# A nanobody against the strand surface of ribosomal protein bL21

A phenylalanine on a strand of bL21, a protein of the large ribosomal subunit, lies at the heart of the site considered here. Aromatic side chains from both the framework and the binding loops (CDRs) of the starting nanobody gather around it.

Target sequence: MYAVFQSGGKQHRVAEGQIVRLEKLNVETGATIDFNEVLMVAAGDTFKVGAPFVEGGKVVAEVVAHGRGEKVTIVKFRRRKHHRKQAGHRQWFTEVKITGISA

Starting nanobody: EVQLLESGGGEVQPGGSLRLSCAASGFTFSEYWMSWYRQAPGKQREWVSTILQDGWTFYAESVKGRFTISRDNAKNTLYLQMSSLRAEDTAVYYCATYKPGSYTKNGDDGFDYWGQGTLVTVKP

Structure prediction before any mutation:
Amino acid sequence: MYAVFQSGGKQHRVAEGQIVRLEKLNVETGATIDFNEVLMVAAGDTFKVGAPFVEGGKVVAEVVAHGRGEKVTIVKFRRRKHHRKQAGHRQWFTEVKITGISA
Amino acid sequence: EVQLLESGGGEVQPGGSLRLSCAASGFTFSEYWMSWYRQAPGKQREWVSTILQDGWTFYAESVKGRFTISRDNAKNTLYLQMSSLRAEDTAVYYCATYKPGSYTKNGDDGFDYWGQGTLVTVKP
Repeated sequence: MYAVFQSGGKQHRVAEGQIVRLEKLNVETGATIDFNEVLMVAAGDTFKVGAPFVEGGKVVAEVVAHGRGEKVTIVKFRRRKHHRKQAGHRQWFTEVKITGISA
Repeated sequence: EVQLLESGGGEVQPGGSLRLSCAASGFTFSEYWMSWYRQAPGKQREWVSTILQDGWTFYAESVKGRFTISRDNAKNTLYLQMSSLRAEDTAVYYCATYKPGSYTKNGDDGFDYWGQGTLVTVKP
């Protein structure tokens, strides 16, 4: 069973049992979370699309980890840049395991 | 104006093959999800296969391993390669299109636009 759901303004294409990295969520490791912004569900002989979300669509996941990604160099436009300053920025993320997909 | 025109239908013997095409116009084809549906006489329309804008494909269990969906974004054309055809595959085949993130439902099963269909007959 497969779904596309939205979290953190991004779309995620997932199967049951998949581990996926999302924008940081304020949910403890080991907790279960429901995602209701489901754009598509494919199951057996059915394919459902939303307008924009599938009615009754739900992706259930377990939080497996939080972390900080690789350093991202952000180049900002400033009036004076001859002494270059590059600020490293690391994106916080939450890894979840997809435990259920329903619609 | 959105237009979808299916072709490639016809009569075939069991175990045979056909390739269906759906010529699309009136929208940015590469941004849409494309699907095949079919409807046998006296039955409800059923989903066959879907291909997303990035090429990710899905198949109904009844056709998996026998049918292959593909798209050619340069030609604005959707394809369905059918093989190992069976009598139960006899139906009118429709292509349909869906814009991801649409806020309003248009047409059946949430898909925005549908073609007129092409008939596939698999002889008993």

All structures are predicted, and every effect on binding is judged from a model's assessment of the interface rather than measured. Numbering runs sequentially along each chain and follows no antibody scheme.

Initially, binder W33, W47, T50, F58 and F111 surround this phenylalanine, target F47. CDR2 also reaches target Y2 and R13, CDR3 lies along target V49 to P52, and framework residues 60 to 62 meet target D45.

## Trial 1. L52P

The CDR2 change L52P ranks worse than the starting design. Binder L52 only grazes target R13 and F47, yet the proline variant cannot be placed with confidence. Proline restricts the backbone and removes an amide hydrogen, which may disturb CDR2.

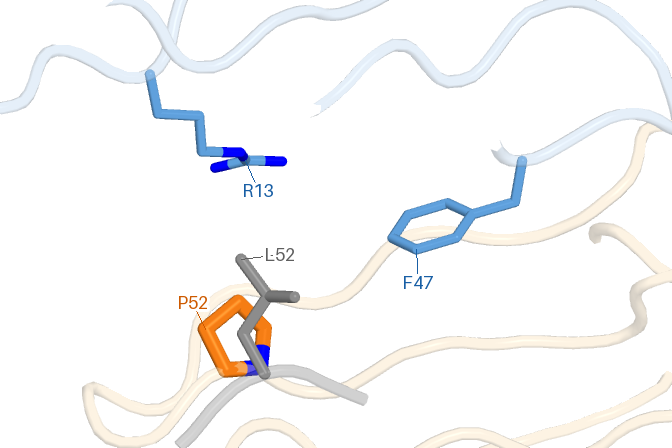
L52P beside target R13 and F47, with the old side chain gray, the new one orange and target residues blue. Throughout, dashed lines are the polar contacts of just the one model drawn; a bond that most other predictions lack is treated as absent in the text.

## Trial 2. G101Q and Y103M

Together, G101Q and Y103M in CDR3 leave predicted binding about the same. Binder residue 101 trades a glancing contact with target P52 for one with Q11, while methionine gives up the tyrosine's packing against P52. A new backbone hydrogen bond between binder E61 and target G44 may compensate.

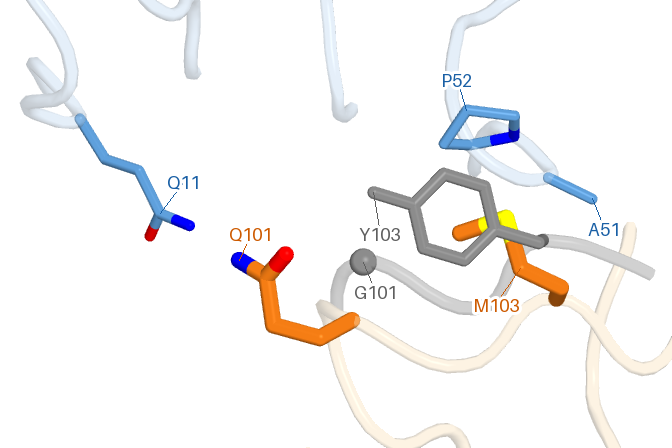
G101Q and Y103M with target Q11, A51 and P52.

## Trial 3. F111I

With F111I in CDR3, the ranking hardly moves. The phenylalanine rests against target F47 and V49, whereas the smaller isoleucine finds no lasting partner. Among other shifts, binder Y98 gains packing against F47 but loses its hydrogen bond to target G50, so rearrangement may absorb the loss.

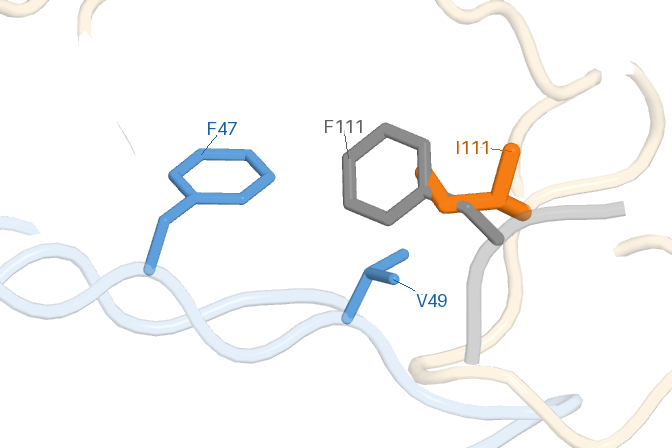
F111I with target F47 and V49.

## Trial 4. S102G and K105R

The CDR3 pair S102G and K105R ranks about level with the current lead. Binder residue 102 remains at the fringe, near target P52, and arginine does not retain the lysine's contact with target A51. That contact seems to contribute little.

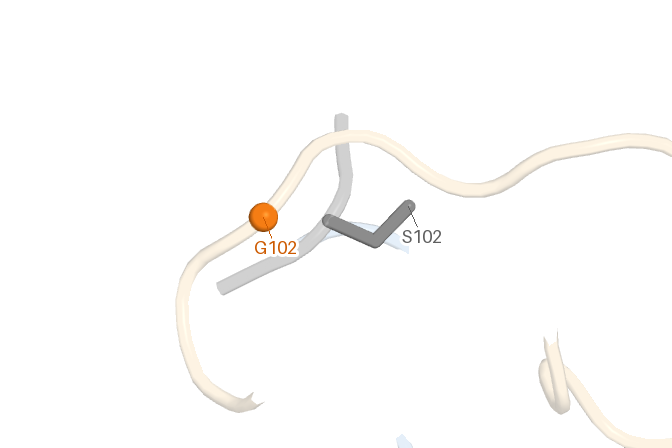
A close view of binder S102G.

## Trial 5. Y103G

Y103G in CDR3 is expected neither to help nor to hurt. Packing against target P52 dwindles to light contact with A51 and P52, suggesting that the ring is dispensable. The starting design remains the current lead.

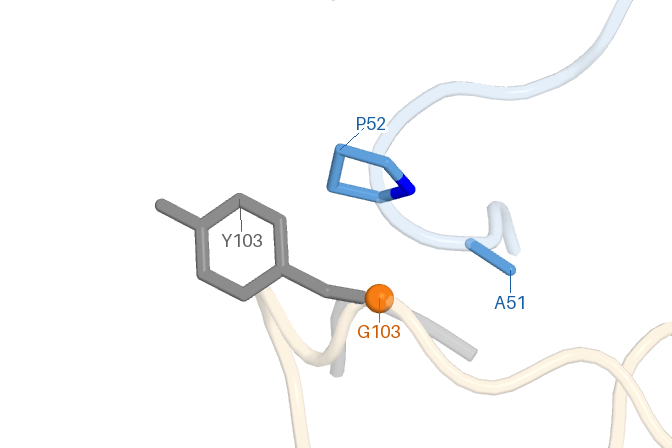
Y103G with target A51 and P52.

## Trial 6. F58I and Y103P

Predicted binding is stronger with F58I in CDR2 and Y103P in CDR3, and both are carried forward. Isoleucine keeps contact with target Y2 and F47 but releases M40 and A42, while proline merely brushes target P52. These reduced contacts do not explain the gain. Proline may stiffen CDR3, but neither change is tested alone.

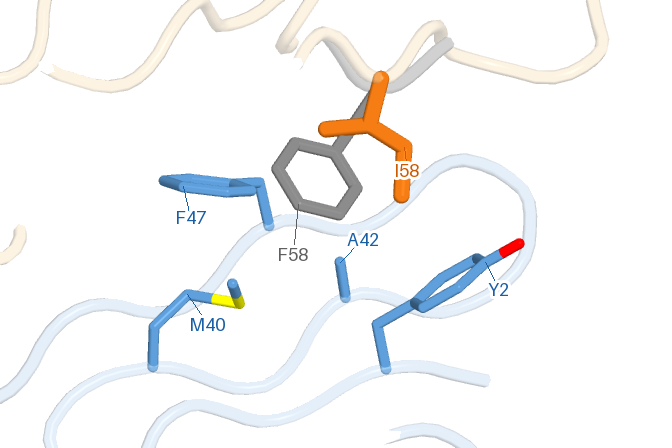
F58I among target Y2, M40, A42 and F47.

## Trial 7. W56F and T104D

Combining W56F in CDR2 with T104D in CDR3 ranks better, and both join the current lead. The smaller ring still lies against target Y2 and R13, while residue 104 loses its faint contact with target G50 and A51. Binder I58 shifts from target F47 to A42, binder S62 gains a hydrogen bond to target D45, and binder K105 packs against target A51. The benefit may come from this resettling and cannot be assigned to either change.

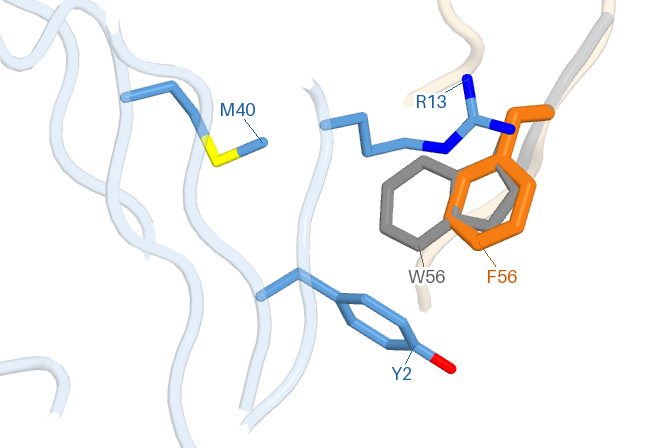
W56F with target Y2, R13 and M40.

## Trial 8. W33M and F56R

W33M in CDR1 and F56R in CDR2 together rank far worse. In the current lead, W33 covers target V4, M40 and V49, and F56 meets target Y2 and R13; the variant has no reliable placement. Losing a broad hydrophobic ring, bringing positive charge near R13, or both could be responsible.

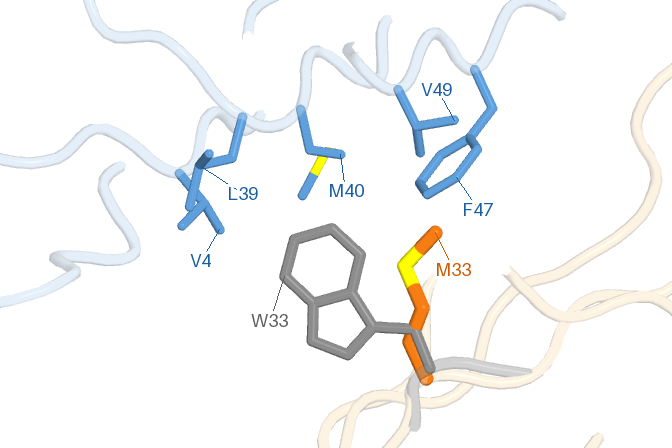
W33M, overlaid on the earlier pose, with target V4, L39, M40, F47 and V49.

## Trial 9. P100L and S102M

Predicted binding is much weaker with the CDR3 changes P100L and S102M. Leucine packs against target L39, which proline only skims, while residue 102 loses its slight contact with target P52. Elsewhere, binder W33, K105 and F111 disengage from target V49, A51 and F47, respectively. The local gain apparently cannot offset these losses.

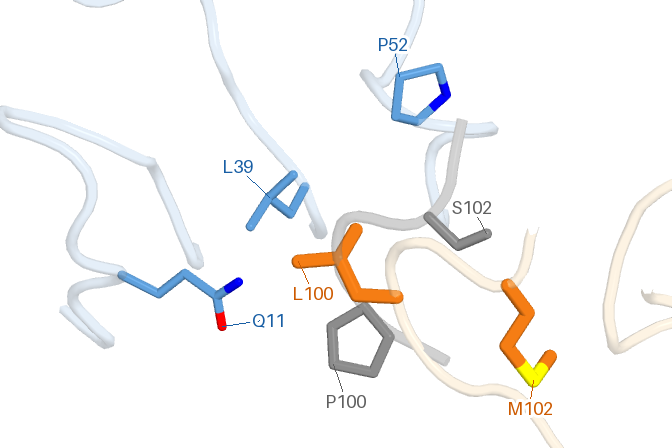
P100L and S102M with target Q11, L39 and P52.

## Trial 10. G110F

G110F in CDR3 is expected to hurt binding. Glycine sits lightly beside target V49 to A51, and the new ring packs against V49. However, binder Y98 loses its hydrogen bond to target G50, and binder K105 and F111 lose target A51 and F47, respectively. The added bulk probably displaces its neighbours.

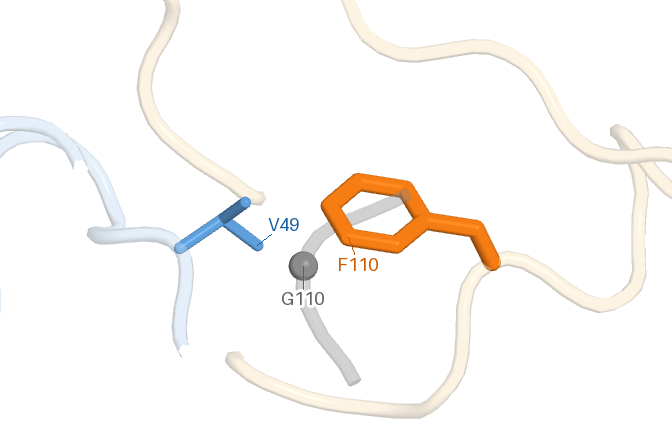
G110F with target V49, the old binder overlaid on the new pose.

## Trial 11. G101S

The CDR3 change G101S ranks better and enters the current lead. Glycine grazes target Q11 and L39, whereas serine has no persistent target contact. Around it, the backbone of binder P100 gains a hydrogen bond to Q11, binder P103 packs against L39, and framework Y37 bonds to the backbone of target F47, although binder K105 leaves target A51. Serine is less flexible than glycine and may act indirectly by favouring a better-fitting loop shape.

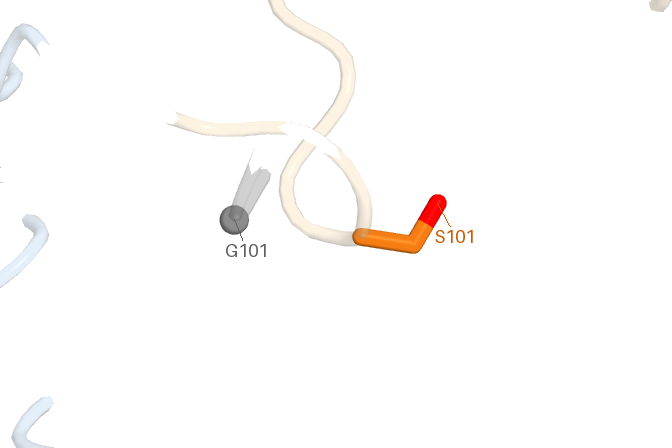
G101S, with the old binder overlaid on the new pose.

## Trial 12. T50I and G110V

With T50I in CDR2 and G110V in CDR3, the design ranks far worse. Binder residue 50 still meets target F47, and valine firms up the contact with target V49. Binder L52 gains target R13, but the Y37 hydrogen bond disappears, and binder W33 and P103 lose target V49 and L39, respectively. Crowding at position 110 would agree with trial 10, though T50I may also contribute.

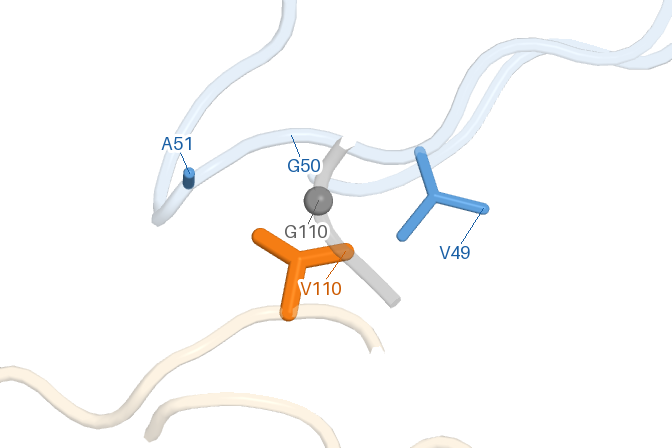
G110V with target V49, G50 and A51.

## Trial 13. L52K and K105D

L52K in CDR2 with K105D in CDR3 is expected to hurt binding greatly. The original residues make only marginal contact with target R13 and A51, respectively, and the variant yields no dependable pose. Repulsion between the new lysine and R13 is plausible but unconfirmed.

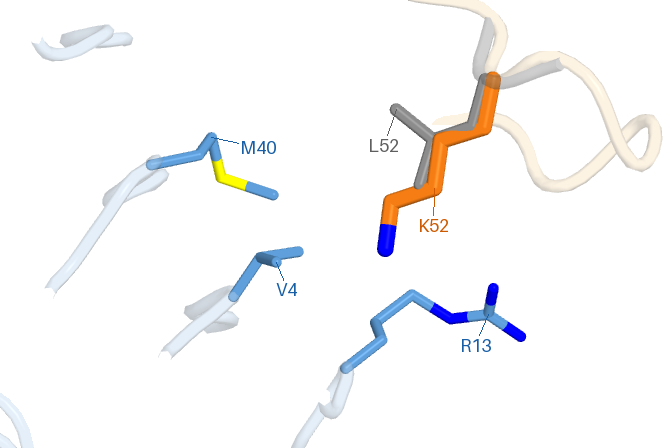
L52K, overlaid on the earlier pose, with target V4, R13 and M40.

## Trial 14. Y98L and P100S

The CDR3 changes Y98L and P100S make predicted binding far weaker. Leucine preserves packing against target V49 but lacks the hydroxyl needed to bond to the backbone of target G50. Residue 100 loses its backbone bond to target Q11, binder Y37 its bond to target F47, and binder P103 its packing against target L39. Hydrophobic contact alone seems insufficient here.

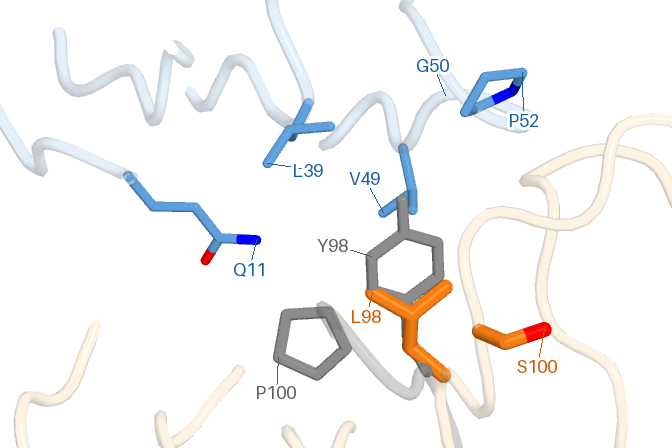
Y98L and P100S with target Q11, L39, V49, G50 and P52.

## Trial 15. F56W and P103R

Pairing the CDR2 reversion F56W with P103R in CDR3 ranks worse. Either ring contacts target Y2 and R13, but arginine only brushes target P52, where proline packs against both L39 and P52. Binder P100 loses its bond to target Q11. Binder I58 also returns from target A42 to F47, reversing the shift in trial 7 and suggesting that ring size at position 56 influences this neighbour.

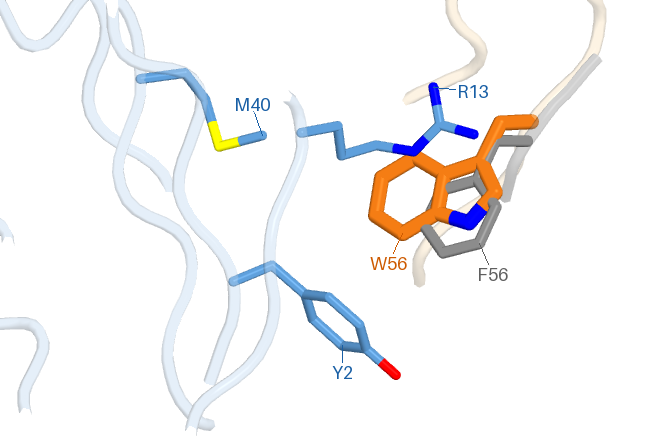
F56W with target Y2, R13 and M40.

## Trial 16. T50I and I58M

T50I and I58M, both in CDR2, rank far worse than the current lead. Residue 50 stays against target F47, while residue 58 keeps target Y2 and exchanges A42 for M40. In the framework, Y37 loses its hydrogen bond and W47 leaves target D45 and T46. T50I also accompanies loss of the Y37 bond in trial 12, which implicates it without isolating it.

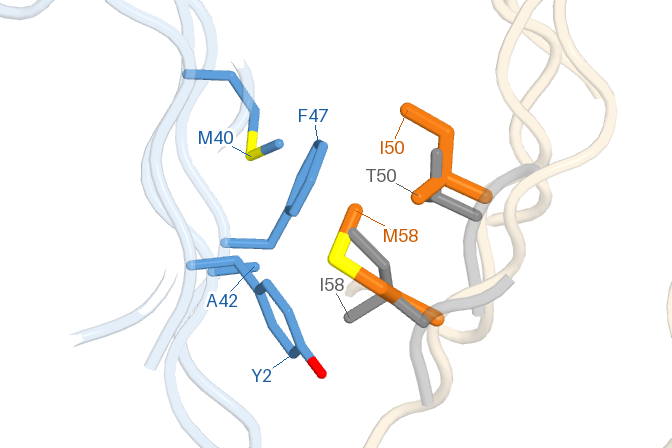
I58M and T50I with target Y2, M40, A42 and F47.

## Trial 17. T50F and D54Q

Predicted binding is much weaker with T50F and D54Q in CDR2. Threonine originally packs against target F47, and aspartate forms a salt bridge with target R13; the variant's position is uncertain. A ring may crowd F47, and neutral glutamine cannot form the salt bridge, but these effects cannot be separated.

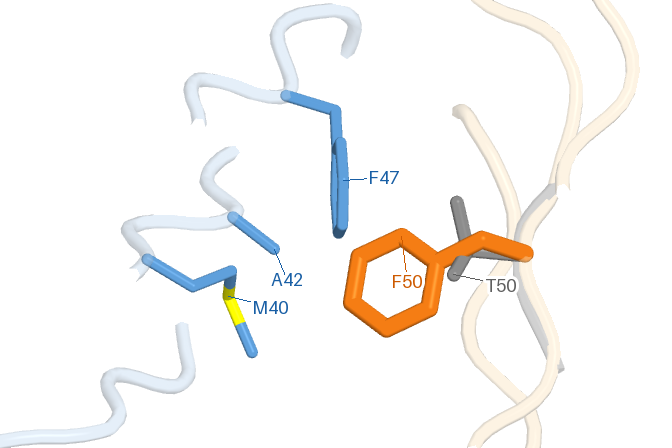
T50F, overlaid on the earlier pose, with target M40, A42 and F47.

## What the predictions favour

The best design emerges from trial 11 and carries W56F, F58I, G101S, Y103P and T104D. It ranks far better than the start, and its interface is predicted with confidence.

Final nanobody: EVQLLESGGGEVQPGGSLRLSCAASGFTFSEYWMSWYRQAPGKQREWVSTILQDGFTIYAESVKGRFTISRDNAKNTLYLQMSSLRAEDTAVYYCATYKPSSPDKNGDDGFDYWGQGTLVTVKP

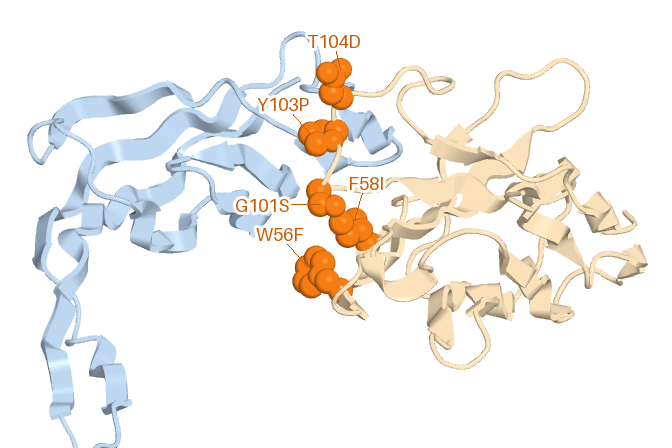
The final complex, with the target pale blue, the binder pale orange and side chains that differ from the start as orange spheres.

The predictions favour hydrophobic cover over the target's strands. Binder W33 spans target V4, M40 and V49, while binder W47, the small T50 and F111 surround target F47, although isoleucine is tolerated at position 111 in the starting design. Beside target Y2, the favoured designs carry the moderately sized F56 and I58, each adopted alongside another change.

Polar contacts border this patch. Binder D54 supplies a negative charge for target R13, the tyrosines Y37 and Y98 bond to the target backbone, and framework E61 and S62 engage the target loop at G44 and D45. In CDR3, shape appears to matter more than bulk, with S101 lying between prolines that meet target Q11, L39 and P52.

The clearest things to avoid are proline at binder position 52 and a large ring at 110. Paired changes also argue, less directly, against enlarging T50, placing positive charge near target R13, or replacing binder W33, Y98 or P100. In these models, extra packing by one side chain is a poor exchange for the established contacts around it.